Mutating a nanobody against a LytTR-type domain

The target was the HTH LytTR-type domain-containing protein of Ligilactobacillus equi: MKIRFKKVSGMKIGDIFVEISAREYNQQVQKLEVKLQEPNDINIKVDGRVVKILLKELESVEVLGDYLKLYPQGLLFRGTLSQFLTRLPLNFIQVSRSTVINLNFLQKVEPALSGNKIAKLYSGQPVSISRRYWKDVRERILQ

The starting nanobody, numbered sequentially, was: DVQLVESGGGLVQPGGSLRLSCAASESIFRPGPMAWYRQGPGEQRELVAVIFGGGSAEYADSVKGRFTISRDNAKNMVYLLMSNLRPEDTAVYYCNRLFAEPWGQGTQVTVSS

All structures and mutational effects were obtained by computation, not by experiment.

The first design put arginine in place of the binder's Pro31, which grazed target Asn104, Gln107 and Tyr122, and proline in place of Gly53, whose backbone hydrogen-bonded to target Leu106. Predicted affinity fell relative to the starting nanobody, which remained the working design. Arg31 lay against target Tyr122 and Pro53 against Gln107, but the binder shifted and the Leu106 bond disappeared. Proline has no amide hydrogen to donate, which may have contributed.

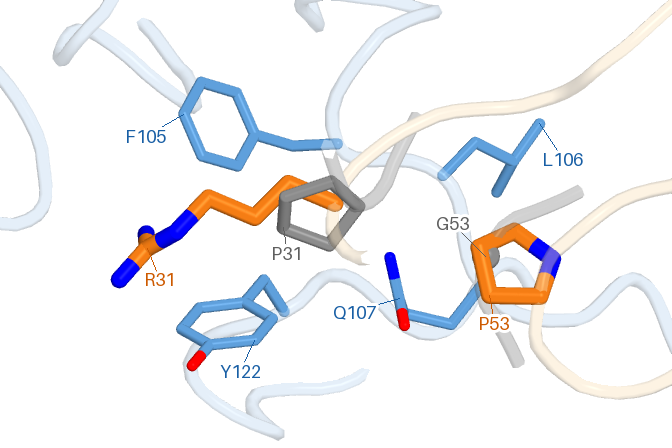
Arg31 and Pro53 near target Leu106, Gln107 and Tyr122, with old side chains gray, new ones orange and target residues blue. Only one of the repeated predictions is pictured each time, with dashes for its possible hydrogen bonds; the discussion ignores those that don't recur across predictions.

Proline in place of Gly53 was next combined with glutamine in place of Gly54, which hydrogen-bonded to target Gln107, and leucine in place of Glu58, which touched target Trp134 and formed a salt bridge with Arg138. This set matched the working design in predicted binding and was not kept. Gln54 packed against target Gln107 and Lys108, and Leu58 against Trp134 and Ile141, perhaps offsetting a shifted pose and the lost Leu106 bond.

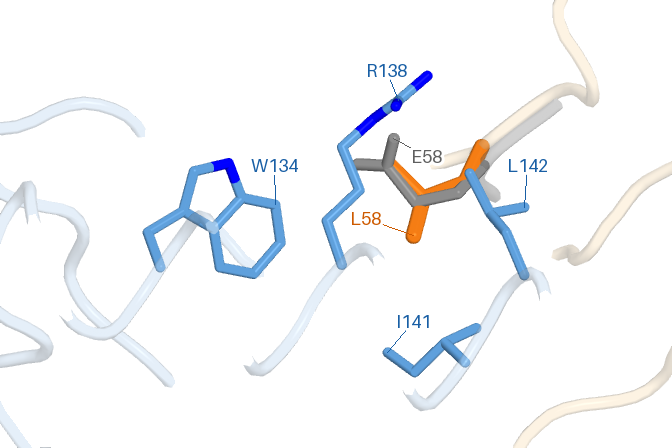
Leucine in place of Glu58, near target Trp134, Arg138 and Ile141.

Another design had tryptophan in place of CDR2's Phe52, arginine in place of Gly53 and asparagine in place of CDR3's Phe99. Phe52 had rested on target Leu106 and Ile141, and Phe99 on Leu90, Asn91, Arg140 and Ile141. The prediction counted this a heavy loss. No reliable complex emerged, so the cause could not be assigned.

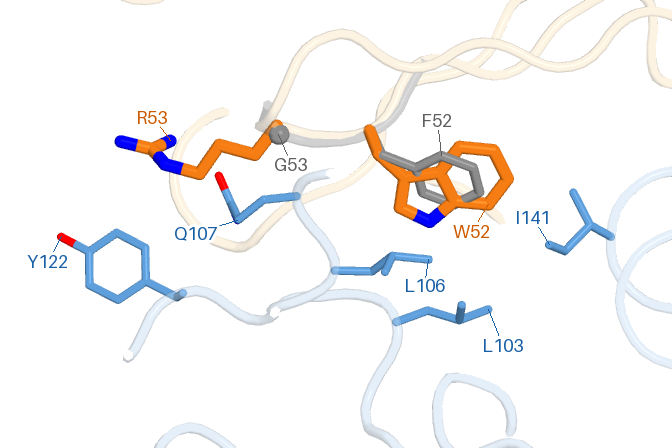
Trp52 and Arg53 overlaid on the earlier pose, near target Leu106, Gln107 and Ile141.

Serine in place of the lightly contacting Pro31 was then paired with leucine in place of Phe52, the neighbor of target Leu106 and Ile141. Predicted affinity dropped sharply, and the binder could not be placed with confidence. Leucine is hydrophobic but may not have filled the ring's space; the serine could also have mattered.

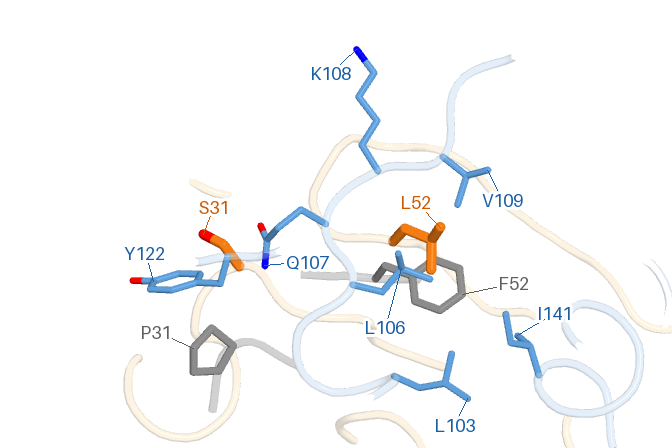
Leu52 and Ser31 near target Leu106, Tyr122 and Ile141.

Prolines were introduced in place of Val50 and Phe52, both in contact with target Ile141. The pair greatly underperformed the working design in the calculation and gave no dependable pose. Prolines disrupt strand hydrogen bonding and may have distorted the base of CDR2.

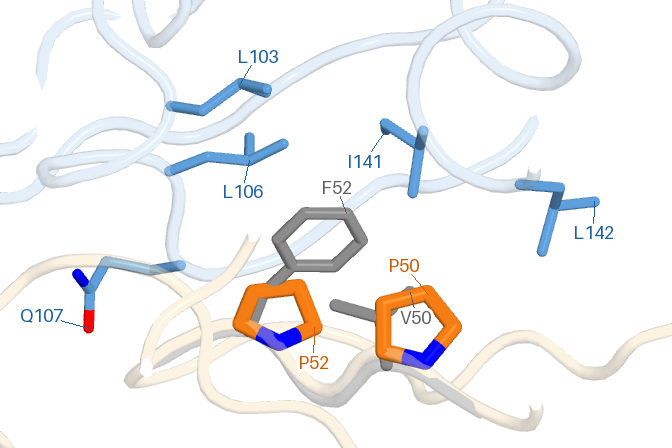
Pro50 and Pro52 overlaid on the earlier pose, near target Leu106 and Ile141.

Glutamine in place of Gly54, beside target Gln107, and leucine in place of Glu58, the partner of target Arg138, were next tested with Gly53 intact. The pair was a predicted gain and became the working design. Gln54 kept a backbone bond to target Gln107 while packing against it and Lys108. Leu58 met target Trp134, Arg138 and Ile141, suggesting that nonpolar contact repaid the lost salt bridge. Comparison with the second design showed that Pro53 had been a cost in this setting.

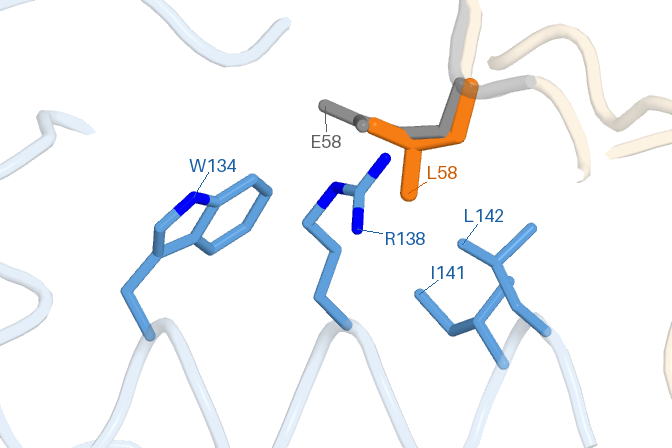
Leucine in place of Glu58, among target Trp134, Arg138, Ile141 and Leu142.

Alanine was put in place of Gly53, now backbone-bonded to target Leu106 and Gln107, and serine in place of Gly55, which only brushed Gln107. Modelled affinity decreased. Ser55 added little, while Ala53 touched target Gln107 but lost the backbone bonds, and Phe52 lost packing. A side chain at 53 probably hindered close approach of the backbones.

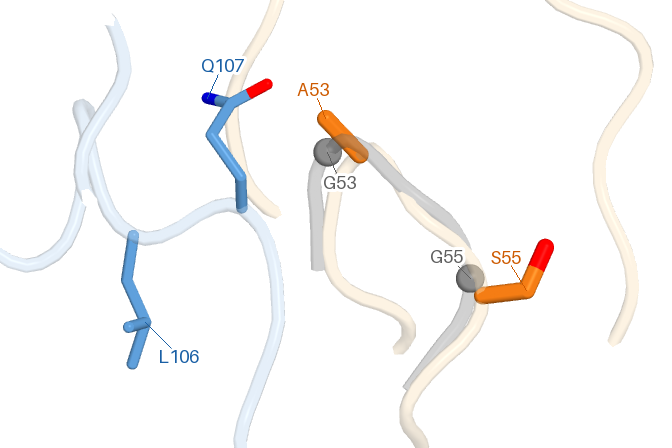
Ala53 and Ser55 near target Leu106 and Gln107.

Isoleucine in place of Tyr59, at the fringe of target Arg138 and Leu142, accompanied threonine in place of Leu98, which lay on target Ile141. In predicted binding this set stood far below the working design. No trustworthy pose was found, though losing nonpolar cover for target Ile141 was one plausible cause.

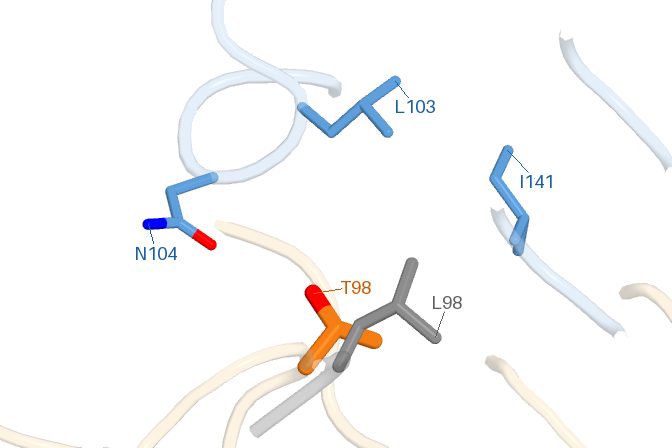
Threonine in place of Leu98, near target Leu103, Asn104 and Ile141.

In CDR1, glutamine was put in place of Arg30, which had no consistent target contact, and histidine in place of Pro31, which now touched target Tyr122 and bonded through its backbone to Gln107. The change was judged neutral for predicted binding and was not retained. Gln30 stayed free and His31 preserved both interactions, suggesting tolerant positions.

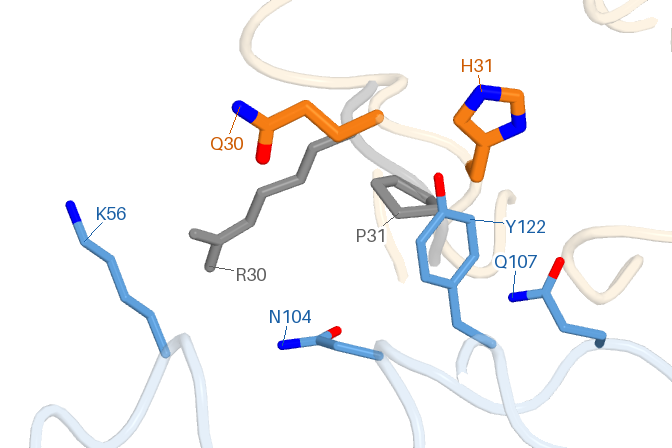
Gln30 and His31 near target Asn104, Gln107 and Tyr122.

The next design carried threonine in place of Gln54, which lay along target Gln107 and Lys108, and valine in place of Phe99, then against target Asn91, Leu103 and Arg140. Expected affinity fell steeply, with no credible pose. Both replacements were shorter and branched near the backbone, but their effects could not be separated.

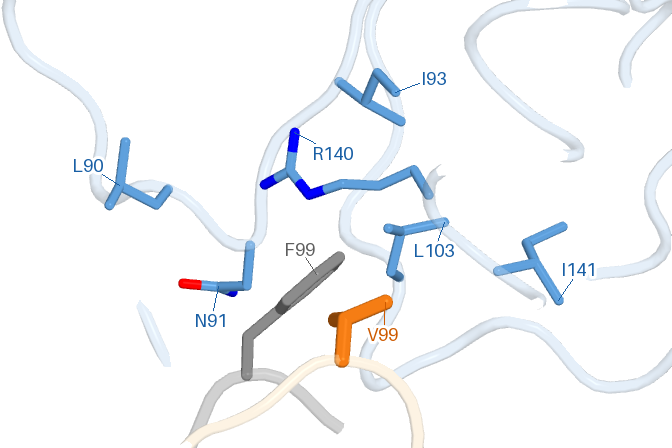
Valine in place of Phe99, near target Asn91, Leu103 and Arg140.

Alanine in place of Pro33, which packed against target Leu103 and Asn104, was combined with two reversions: glycine in place of Gln54, beside target Lys108, and glutamate in place of Leu58, on target Trp134, Arg138 and Ile141. The set underperformed the working design in predicted binding. Ala33 and Gly54 packed less, and Glu58 regained the salt bridge but left target Ile141. The charge pair apparently could not cover these losses.

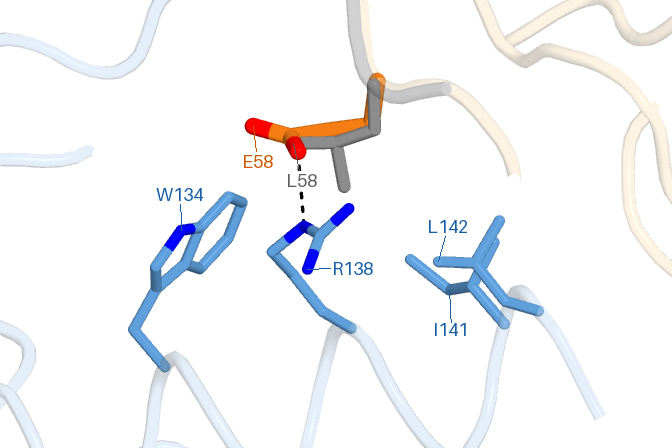
Glutamate in place of Leu58, near target Trp134, Arg138 and Ile141.

Serine in place of Gly55, at the edge of target Gln107, was then joined by isoleucine in place of Phe99, the neighbor of target Asn91, Leu103 and Arg140. The prediction called this a draw, and the working design stood. Ile99 made no lasting contact, but Ser55 formed a backbone bond with target Gln107, and Phe52 and Leu58 gained packing, possibly in compensation.

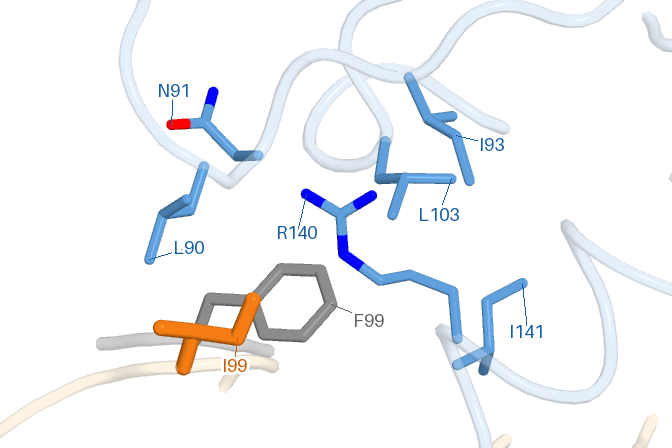
Isoleucine in place of Phe99, near target Asn91, Leu103 and Arg140.

Alanine in place of Pro33, on target Leu103 and Asn104, and glycine in place of Gln54, on target Gln107 and Lys108, were tested again with Leu58 retained. Predicted affinity was maintained, and neither was adopted. Ala33 made only faint contact, while Gly54 kept the backbone bond. Since this design differed from the triple mutant only at 58, leucine there was evidently preferred to glutamate.

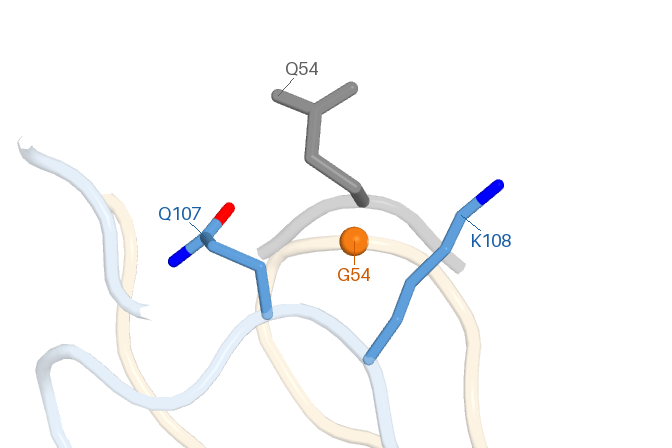
Glycine in place of Gln54, beside target Gln107 and Lys108.

Alanine was put in place of Pro31, lysine in place of Phe52 and glutamine in place of Gly53. The old residues had together engaged target Leu106, Gln107, Val109, Tyr122 and Ile141. The set ranked below the working design in predicted binding. The binder docked differently, with Lys52 forming a salt bridge to target Glu38, Ala31 touching Glu139 and Gln53 unengaged. A charge probably suited the original nonpolar site poorly.

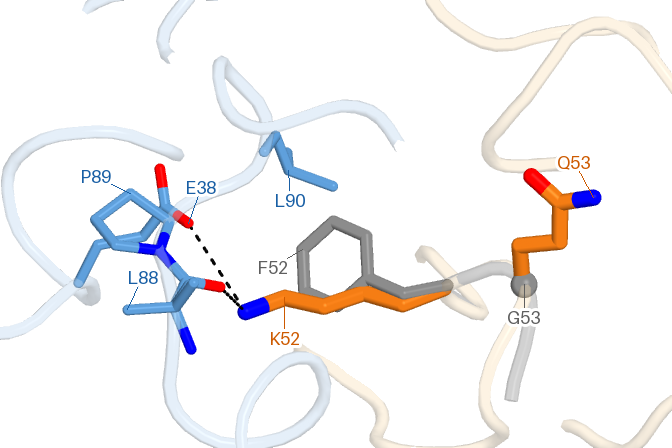
Lys52 and Gln53 near target Glu38, Leu88 and Leu90, with the old binder overlaid on the new pose.

Proline in place of Gly53, backbone-bonded to target Leu106 and Gln107, was next paired with tryptophan in place of Ser56, which touched target Lys108 and hydrogen-bonded to the Val109 backbone. This was a predicted win and became the working design. Pro53 again gave up backbone bonding for packing on target Gln107, while Trp56 spanned Lys108, Val109, Trp134 and Ile141. The broad indole ring probably supplied the gain, although it was not tested alone.

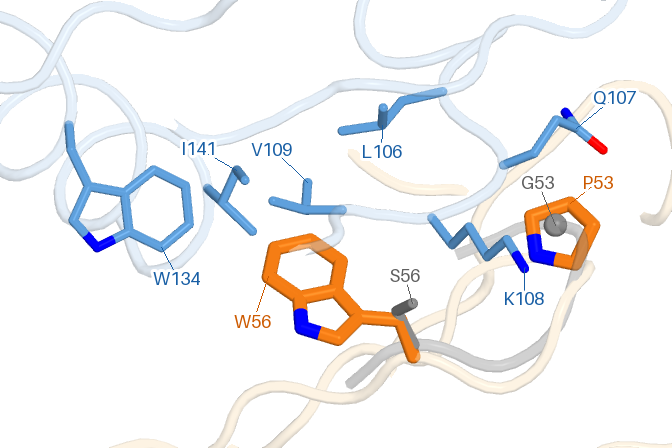
Pro53 and Trp56 among target Gln107, Lys108, Val109, Trp134 and Ile141.

Alanine in place of Gly32, aspartate in place of Gly55 and valine in place of Tyr59 followed. Gly32 had skimmed target Asn104, Tyr59 had skimmed Arg138 and Leu142, and Gly55 had no stable contact. Predicted affinity increased, and all three were carried forward. Their contacts were essentially unchanged and did not explain the gain.

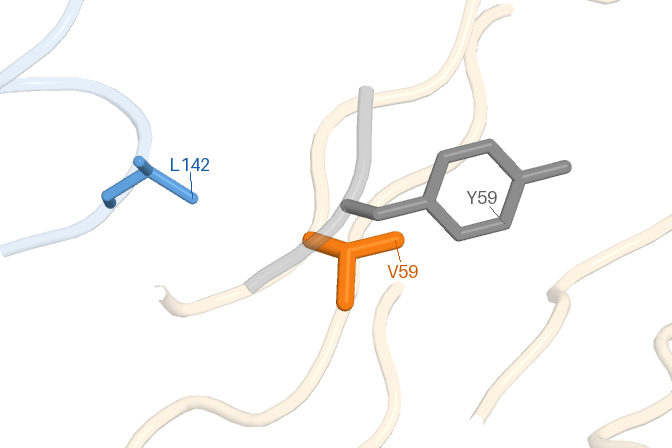
Valine in place of Tyr59, near target Leu142.

Tryptophan was put in place of Phe52, valine in place of Leu58 and threonine in place of Phe99. Phe52 had contacted target Leu106, Gln107 and Ile141, Leu58 had covered Ile141 and Leu142, and Phe99 had met Asn91, Leu103 and Arg140. The set fell far short of the working design in predicted binding and yielded no reliable pose. Reshaping three packing residues at once was probably too disruptive.

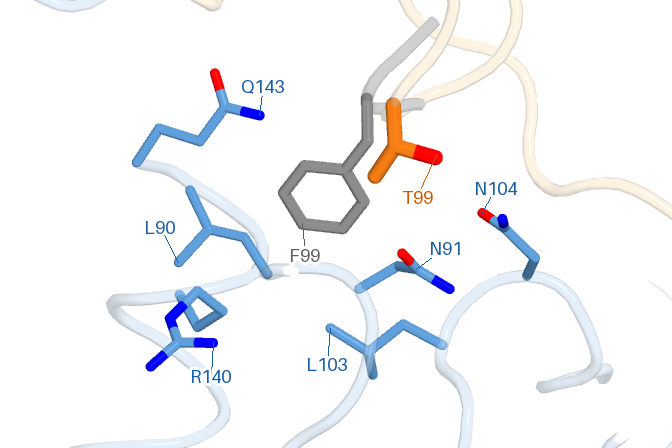
Threonine in place of Phe99, overlaid on the earlier pose near target Asn91, Leu103 and Arg140.

The best design overall therefore carried Ala32, Pro53, Gln54, Asp55, Trp56, Leu58 and Val59, and was predicted to bind far better than the starting nanobody, with a confidently modelled interface: DVQLVESGGGLVQPGGSLRLSCAASESIFRPAPMAWYRQGPGEQRELVAVIFPQDWALVADSVKGRFTISRDNAKNMVYLLMSNLRPEDTAVYYCNRLFAEPWGQGTQVTVSS

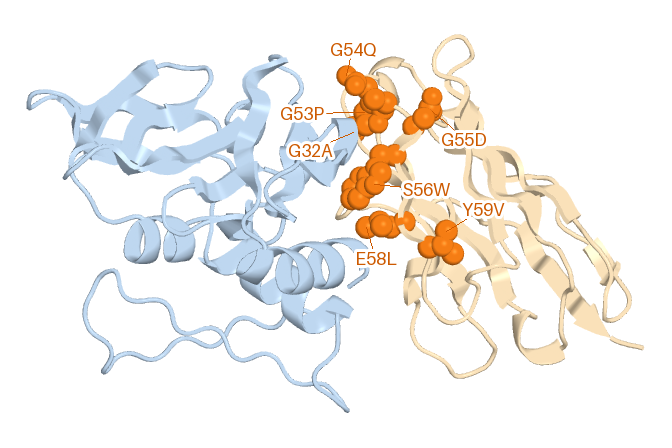
The final complex, with the target pale blue, the binder pale orange and mutated side chains as orange spheres.

The predictions favored a binder whose CDR2 covered the nonpolar surface around target Ile141, with phenylalanine at 52, tryptophan at 56 and leucine rather than glutamate at 58. Position 54 supplied a backbone bond to target Gln107 with either glycine or glutamine. Framework Leu47 rested on target Leu142, and Asp61 paired with target Arg138 in the final model. Position 53 generally favored glycine, and proline was part of a gain only alongside Trp56.

The predictions argued against replacing Phe52, since every design that did so fared worse, though always with other mutations present. They also favored keeping Leu98 and Phe99 in CDR3: isoleucine at 99 was tolerated alongside Ser55, but designs with smaller or polar residues at either position lost their pose.